# Shaping a nanobody against rice phosphopantothenate–cysteine ligase 2

The target, phosphopantothenate–cysteine ligase 2 from Oryza sativa subsp. japonica: MAADPTTGGGEAESFFRAAPPLRDQDRVAGDLADFVARHSGSGGGGRLAGVVCVTSGGTTVPLEQRCVRYIDNFSSGQRGAASTEYFLKAGYAVIFIYRRGSKQPYCRFLPEDSFLDLFELGEESDIQVPESHAAVVKTAIRNYRKAIDEGLLLKLPFTTIFEYLQLLQMVGTAMNCLGRQGMFYLAAAVSDFYVPWESMAKHKIESASGPLNMQLNQVPKMLFILRKQWAPSAFCVSFKLETDPDILLQKAEAALRKYGMNVVVANELANYKDVVVMVTSNGRTTVRRPSKEDDVEEQLIDLLVEMHSEHIMQLNQDVHKLT

The starting binder, a nanobody: EVQLVESGGGVVQPGGSLRLSCAASGFTFSNYALYWYRQAAGIERELIASIYRGGSTNYVDSVKGRFTISRDNSENTMYLQMNSLRAEDTGLYYCATPYWLSGKYEDYWGQGTLVTVSS

The predicted pose of the binder on its target:
């Protein structure tokens, strides 16, 4: 086999060629273009701190073309949803690429299996929110409506690895014009392997007896392509989650170098809500929530915003040096 | 094939008015934001006005209050009404739209229409 001449582009092109079409692609492209143009720093109406793409939740890998069965890289979406709230509070516009059914910004308090507990029937069958929940629900509605109505939050849903990577490509290429004002906050749990769409008929196996055998292809390393080709000036944040604390930071440092990330946020599975370690070329910074009632994401986002502001300012210095 | 064609440029005295048009074809016009750019001699193109698919607009400070961008989705046409023109408004005016095609996100540009403001 001849060497692949691409910087990941040949494998990426093969992946996208083999993928089923993205549902509503033209509408998504229009919404995305509108959002990015609205928030361009030099010519836009808003003077934002930046524009961030947050990815959230986990991808699925369909096992059949009529996807009844799939492999799931589970993530609740808590990290992405909470982080989106704090980015919006910090004055960012947010593109939220999320797994359908995952935690949503401003809705993290919602009961998983008891949604109707937030409501009651009043007199004459009026629907109302009990006083015990009213303040929380009013605050959530106010914040959500503000974000949507002011055009600060664009939500792009996915379920499959195909949809996720197609959306990431669209957002990555669209955000390139933002230069250093763009950030990627890649908190989604992304599958490492997939079944090519055209191969799925070969993988239908009778369940009468014997083990199931499946052939999976590696998902192309789209972080490398994003960082090097689609949006090379953007500030890029990725996540590393491990069960073994002894190798966590070594893997995070390796990922930083391998993909050219600006920050790799290291998480241990046992305590990821309580503490994270930000790994950069300048060292490590530990972030801890003050109590169980606080979000670790609050300080994490504050620090990322500060680092991103410094990243933006580097362009101004480079321009002066070239004179 | 995506096409954008500007028209309506010309010579006008300071304080005068012009209306530019951008006729579009080859894509679903109503789904996309549209832009007007201006390029003075020796200067990089400057975004001056935007109209989003929902109809909201944005302007740079130097034209706010003088220029009005609009769109007619039924005619696939965008407009720029320019009032109270100044000498510094002289330049080549382009319309543009970002477009997603075959896995690429690209800006598409018209050929430009010349506006000259001279006393």
């Amino acid at each position: 086999m001849a060497a692949d001449p691409t910087t990941g582009g040949g494998e990426a092109e093969s992946f996208f060629r083999a993928a089923p079409p993205l549902r509503d692609q033209d509408r998504v492209a229009g919404d995305l273009a509108d959002f990015v143009a609205r928030h361009s720093g030099s010519g836009g109406g808003g003077r934002l701190a930046g524009v961030v793409c947050v990815t959230s939740g986990g991808t699925t890998v369909p096992l059949e073309q009529r996807c009844v069965r799939y492999i799931d890289n589970f993530s609740s979406g808590q990290r992405g949803a909470a982080s989106t709230e704090y980015f919006l509070k910090a004055g960012y516009a947010v593109i939220f690429i999320y797994r359908r059914g995952s935690k949503q910004p401003y809705c993290r308090f919602l009961p998983e299996d008891s949604f109707l507990d937030l409501f009651e029937l009043g007199e004459e069958s009026d629907i109302q929110v009990p006083e015990s929940h009213a303040a929380v629900v009013k605050t959530a509605i106010r914040n959500y409506r503000k974000a949507i109505d002011e055009g600060l939050l664009l939500k792009l849903p996915f379920t499959t690895i195909f949809e996720y990577l197609q959306l990431l490509q669209m957002v990555g290429t669209a955000m390139n014009c933002l230069g250093r004002q763009g950030m990627f906050y890649l908190a989604a749990a992304v599958s490492d392997f997939y079944v090519p769409w055209e191969s799925m008929a070969k993988h239908k196996i009778e369940s009468a007896s014997g083990p199931l055998n499946m052939q999976l292809n590696q998902v192309p390393k789209m972080l490398f392509i994003l960082r090097k080709q689609w949006a090379p000036s953007a500030f890029c944040v990725s996540f590393k989650l491990e069960t073994d604390p002894d190798i966590l930071l070594q893997k995070a440092e390796a990922a930083l170098r391998k993909y050219g990330m600006n920050v790799v946020v290291a998480n241990e599975l046992a305590n990821y809500k309580d503490v994270v370690v930000m790994v950069t070329s300048n060292g490590r910074t530990t972030v801890r929530r003050p109590s169980k009632e606080d979000d670790v994401e609050e300080q994490l986002i504050d620090l990322l915003v500060e680092m991103h502001s410094e990243h933006i300012m580097q362009l101004n210095q480079d321009v002066h040096k070239l004179t | 094939e995506v096409q954008l064609v500007e028209s309506g440029g010309g010579v006008v005295q300071p304080g005068g008015s012009l209306r530019l048009s951008c006729a579009a074809s080859g894509f679903t016009f109503s789904n996309y934001a549209l832009y007007w750019y201006r390029q003075a001699a020796g200067i990089e193109r400057e975004l001056i006005a935007s109209i989003y698919r929902g109809g909201s607009t944005n302007y740079v400070d130097s034209v706010k209050g003088r220029f009005t961008i609009s769109r007619d989705n039924s005619e696939n046409t965008m407009y720029l009404q320019m009032n109270s023109l100044r000498a510094e408004d002289t330049g080549l005016y382009y319309c543009a739209t970002p477009y997603w095609l075959s896995g690429k996100y690209e800006d598409y540009w018209g050929q430009g229409t010349l506006v000259t403001v001279s006393s």

The site comprises two helical stretches of the target, Gln25 to Arg38 and Gln169 to Ala174, and the loop residues Gly43 and Gly44. Numbering is sequential along each chain, with no antibody scheme. All structures and effects on binding come from computation, not experiment. The starting nanobody, our first running best, cannot be placed reliably on the target.

## Position 105 in CDR3 and the neighbouring loops

The first mutant combines N31T with Y105W and is predicted to boost binding. The nanobody now takes a defined pose. Its Trp105 lies against Ala29, Leu32 and Ala33 on one target helix and Met170, Thr173 and Ala174 on the other, with hydrogen bonds to Thr173 and the Met170 backbone. A broad indole ring suits this largely nonpolar surface. Binder Thr31 only grazes target Asp26 and Gly30, so the tryptophan probably matters more. Both mutations enter the running best.

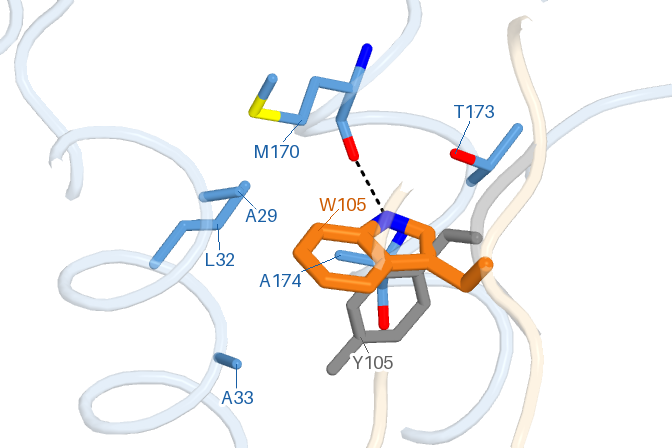
Y105W beside target Ala29, Leu32, Ala33, Met170, Thr173 and Ala174, with the old side chain gray, the new one orange and target residues blue. Here and below, any dashes link polar atoms that lie close in one sampled model; the text counts only contacts that most of the models share.

Together, T31R, G54E and W105Y are predicted to diminish binding. The indole that spans the helices is gone, and no dependable pose remains. That loss is a plausible cause, though the two new charges cannot be judged separately.

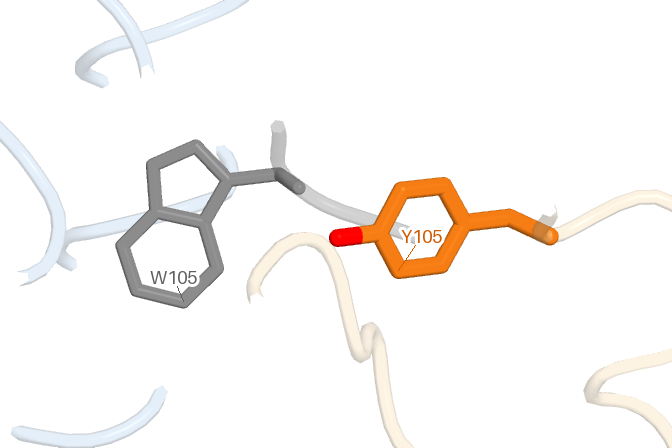
W105Y, with the old binder laid onto the new pose and no target residue near enough to draw.

Pairing W105Y with D107Q is also predicted to diminish binding. Binder Asp107 has no lasting target contact to lose, so suspicion for the uncertain pose again falls on removing the tryptophan.

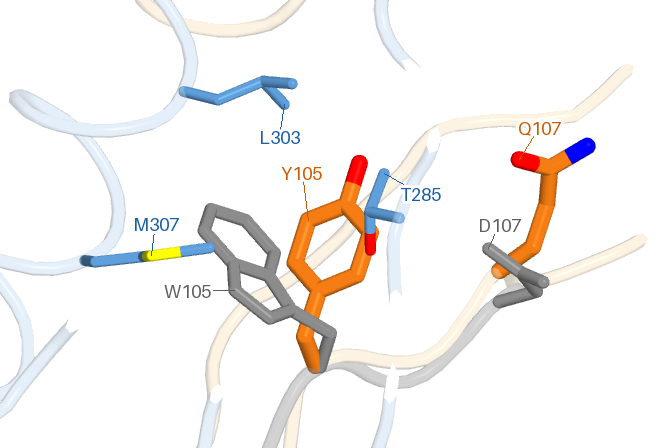
W105Y and D107Q, with the old binder laid onto the new pose and target Thr285, Leu303 and Met307 drawn.

W105F, made alone, is predicted to diminish binding. The pose becomes unreliable, and this time position 105 is isolated as the cause. Phenylalanine is aromatic but smaller than tryptophan and lacks its ring NH, which suggests that size, hydrogen bonding or both matter here.

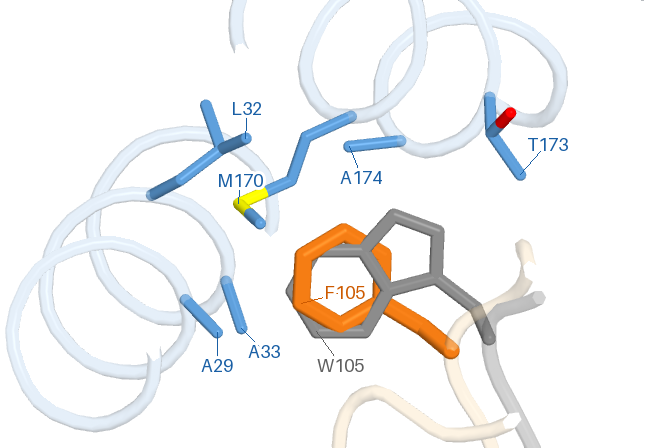
W105F among target Ala29, Leu32, Ala33, Met170, Thr173 and Ala174.

For S56E with W105Y, the prediction is diminished binding. The mutant replaces both the tryptophan and a CDR2 serine that hydrogen-bonds to target Arg38. With no trustworthy placement, we cannot read what the glutamate does. The running best still carries just N31T and Y105W.

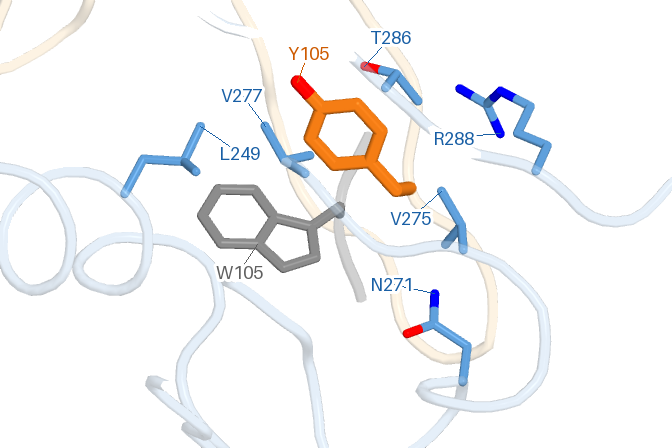
W105Y, with the old binder laid onto the new pose, near target Leu249, Asn271, Val275, Val277, Thr286 and Arg288.

## CDR1 and CDR3 along the target helices

S30D and A33V, both in CDR1, are predicted to boost binding greatly. Where the binder's alanine only brushes target Asp34, valine rests against both Asp34 and Ala37, its extra methyl groups apparently filling space along the helix. Binder Asp30 makes a marginal contact with the oppositely charged target Arg27, which serine does not.

Nearby, binder Thr28 gains backbone and side-chain hydrogen bonds to target Asp26, and binder Thr31 settles against target Gly30. The whole loop seems better seated, though neither mutation can take sole credit. Both join the running best.

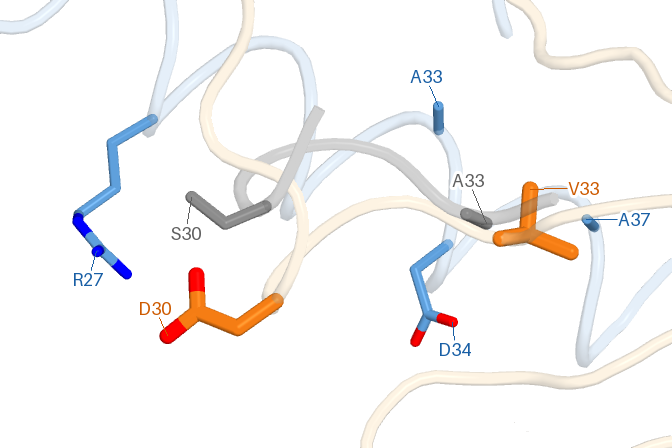
A33V and S30D beside target Arg27, Ala33, Asp34 and Ala37.

L101K leaves predicted binding about the same. Neither leucine nor lysine at this CDR3 position holds a contact with the target, which may explain the tolerance. Elsewhere, binder Val33 meets target Ala33 and binder Tyr52 hydrogen-bonds to the target's Gly43 backbone, without evident benefit. The running best is unchanged.

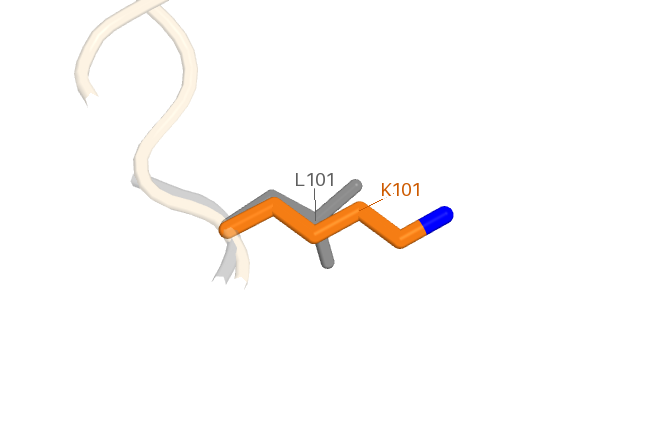
L101K, with no target residue close enough to draw.

The double reversion V33A and W105Y is predicted to diminish binding sharply. It removes the valine's fit against target Asp34 and Ala37 along with the indole's hold on both helices, and the nanobody no longer has a well-defined position. Both losses probably contribute.

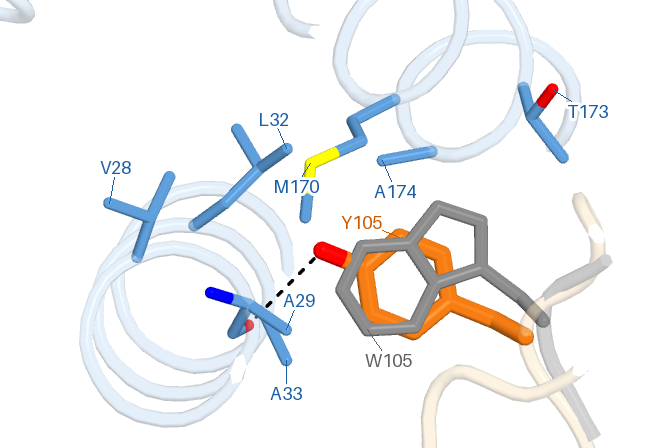
W105Y among target Val28, Ala29, Leu32, Ala33, Met170, Thr173 and Ala174.

A mutant carrying D30Y and W100H is predicted to diminish binding. Binder Tyr30 skims target Arg27 much as aspartate does. The clearer change is in CDR3, where Trp100 covers target Gln25, Gln169 and Met170, while the smaller histidine keeps only Met170. Lost packing is the likelier cause, and a new hydrogen bond from binder Tyr32 to the target's Gly30 backbone does not compensate.

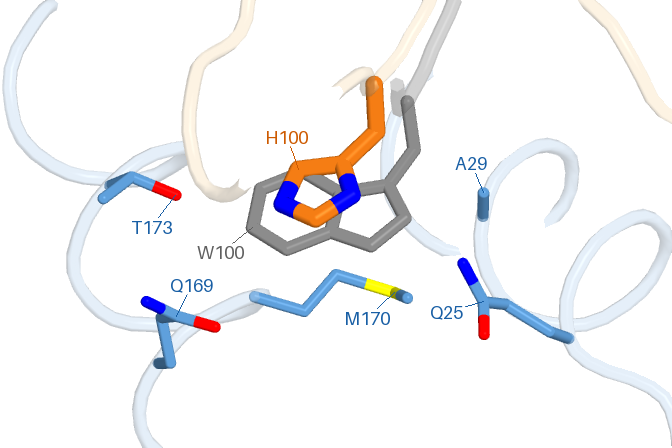
W100H near target Gln25, Ala29, Gln169, Met170 and Thr173.

Combining D30S, V33G and W105Y greatly diminishes predicted binding. Here a pose survives, so we can compare tyrosine with tryptophan. Binder Tyr105 keeps most of the packing and hydrogen-bonds to the target's Ala29 backbone, but loses target Thr173 and the bond to the Met170 backbone.

In CDR1, Gly33 offers target Asp34 a backbone hydrogen bond in place of valine's packing, and Ser30 has no stable partner. Binder Thr28 and Thr31 lose their holds on target Asp26 and Gly30, respectively. New contacts from binder Tyr35 and Arg53 do not rescue the mutant, which appears weakened in both loops.

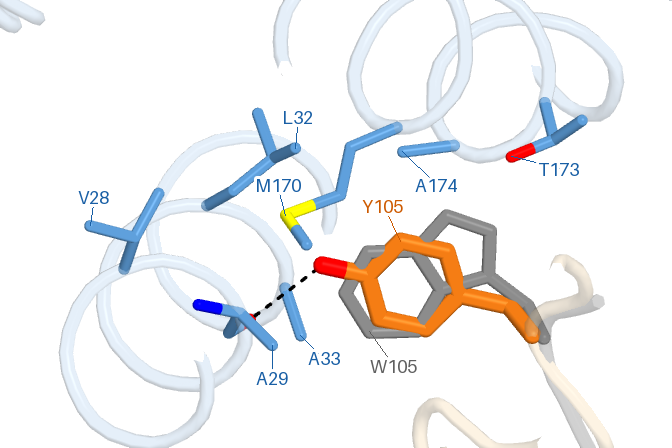
W105Y shown with target Val28, Ala29, Leu32, Ala33, Met170, Thr173 and Ala174.

## Around target Asp31 and Arg38

S56T makes little difference to predicted binding. The binder serine's hydrogen bond to target Arg38 gives way to a glancing contact. Meanwhile, binder Tyr52 packs and hydrogen-bonds at target Gly43, and binder Tyr99 bonds to target Asp26. These changes may cancel, and the running best keeps serine.

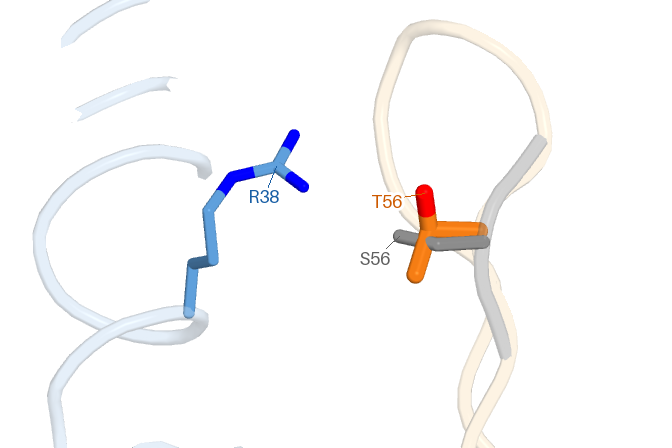
S56T beside target Arg38.

The triple mutant T31R, G54D and L101K is predicted to boost binding. Like the threonine before it, binder Arg31 lies against target Arg27 and Gly30, but it adds a salt bridge to target Asp31, despite the nearby positive charge of Arg27. Binder Asp54 forms a salt bridge with target Arg38, where glycine has no regular contact, although the binder's Arg53 backbone loses its hydrogen bond to that arginine.

Binder Lys101 still has no steady partner and is neutral when tried alone, so the new charge pairs probably explain the gain, in unknown shares. All three mutations pass into the running best.

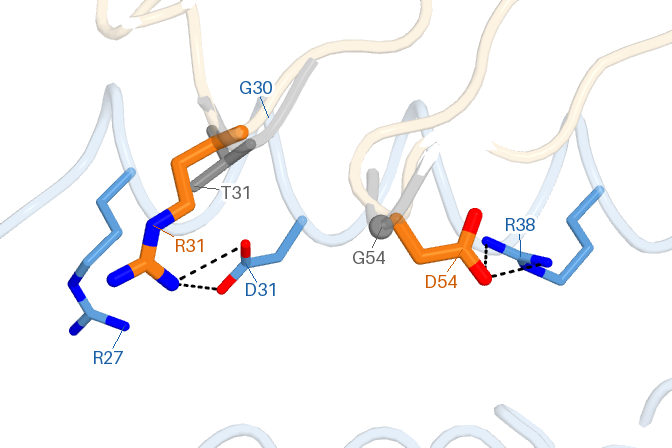
T31R and G54D with target Arg27, Gly30, Asp31 and Arg38.

With G55K, N58K and S102E, predicted binding holds roughly level. Binder Lys58 trades asparagine's light touch on target Gly43 and Gly44 for a hydrogen bond to the target's Arg38 backbone. Binder positions 55 and 102 make no persistent contact before or after. None of the added charges finds a salt bridge, and none is carried forward.

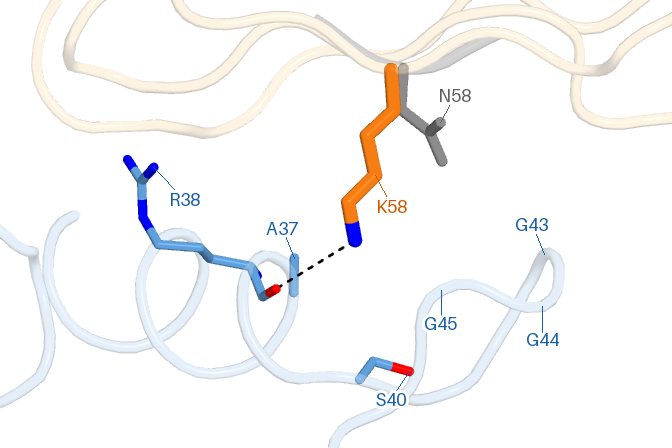
N58K near target Ala37, Arg38, Ser40 and Gly43 to Gly45.

## CDR2 at target Arg38 and CDR3 at target Ala33

D54E, K101T and W105Y together are predicted to diminish binding. Binder Glu54 keeps the negative charge but loses the salt bridge to target Arg38, perhaps because its longer side chain misplaces the carboxylate. Binder Tyr105 again bonds to the target's Ala29 backbone while giving up Thr173 and the Met170 hydrogen bond. Either loss could account for the result, whereas binder position 101 remains unengaged.

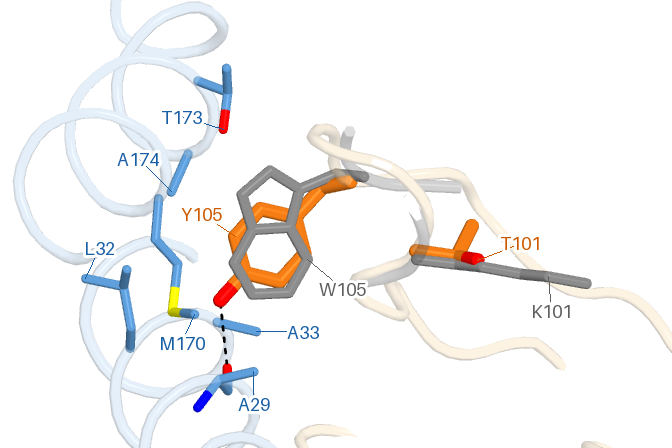
W105Y and K101T with target Ala29, Leu32, Ala33, Met170, Thr173 and Ala174.

On its own, P98M diminishes predicted binding. The binder's proline sits against target Ala33, which methionine hardly reaches. Proline also restricts the backbone, so it may help hold CDR3 in shape. New contacts from binder Val33, Arg53 and Gly103 to target Ala33, Asp31 and Gln169, respectively, do not offset the change, and proline stays.

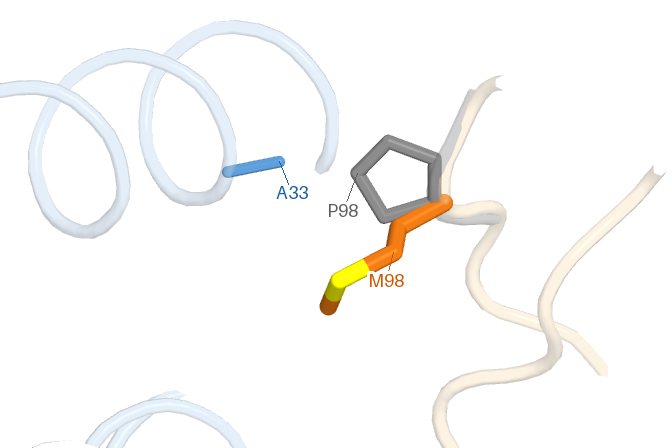
P98M beside target Ala33.

## The whole interface

The overall best design: EVQLVESGGGVVQPGGSLRLSCAASGFTFDRYVLYWYRQAAGIERELIASIYRDGSTNYVDSVKGRFTISRDNSENTMYLQMNSLRAEDTGLYYCATPYWKSGKWEDYWGQGTLVTVSS

It differs from the start by S30D, N31R, A33V, G54D, L101K and Y105W. Together these are predicted to boost binding greatly, and the interface is modelled with confidence.

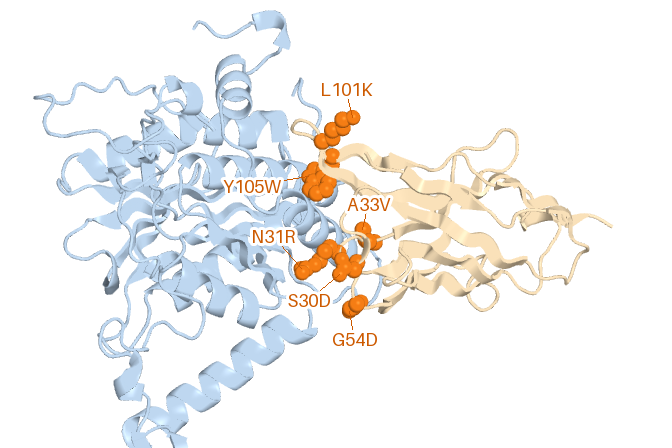
The whole final complex, with the target pale blue, the binder pale orange and side chains that differ from the start as orange spheres.

In CDR3, the predictions favor tryptophan at 105, spanning both target helices and hydrogen-bonding to Thr173 and the Met170 backbone. They also favor a large ring at binder position 100, over target Gln25, Gln169 and Met170, and proline at binder position 98, against target Ala33.

In CDR1, the favored combination is a compact, branched valine at 33 with aspartate at 30, supported by Thr28 and Tyr32, which hydrogen-bond to target Asp26. The helix's charges call for matching partners: binder Arg31 and Arg53 for target Asp31, and binder Asp54 for target Arg38. That arginine also packs with binder Tyr52 and bonds to binder Ser56, where threonine is tolerated.

The predictions argue against smaller rings at binder position 105 and methionine at 98. Less certainly, since these mutations come only in combinations, they disfavor shrinking binder residues 33 or 100 and lengthening Asp54. Charges placed away from any target partner bring no predicted gain.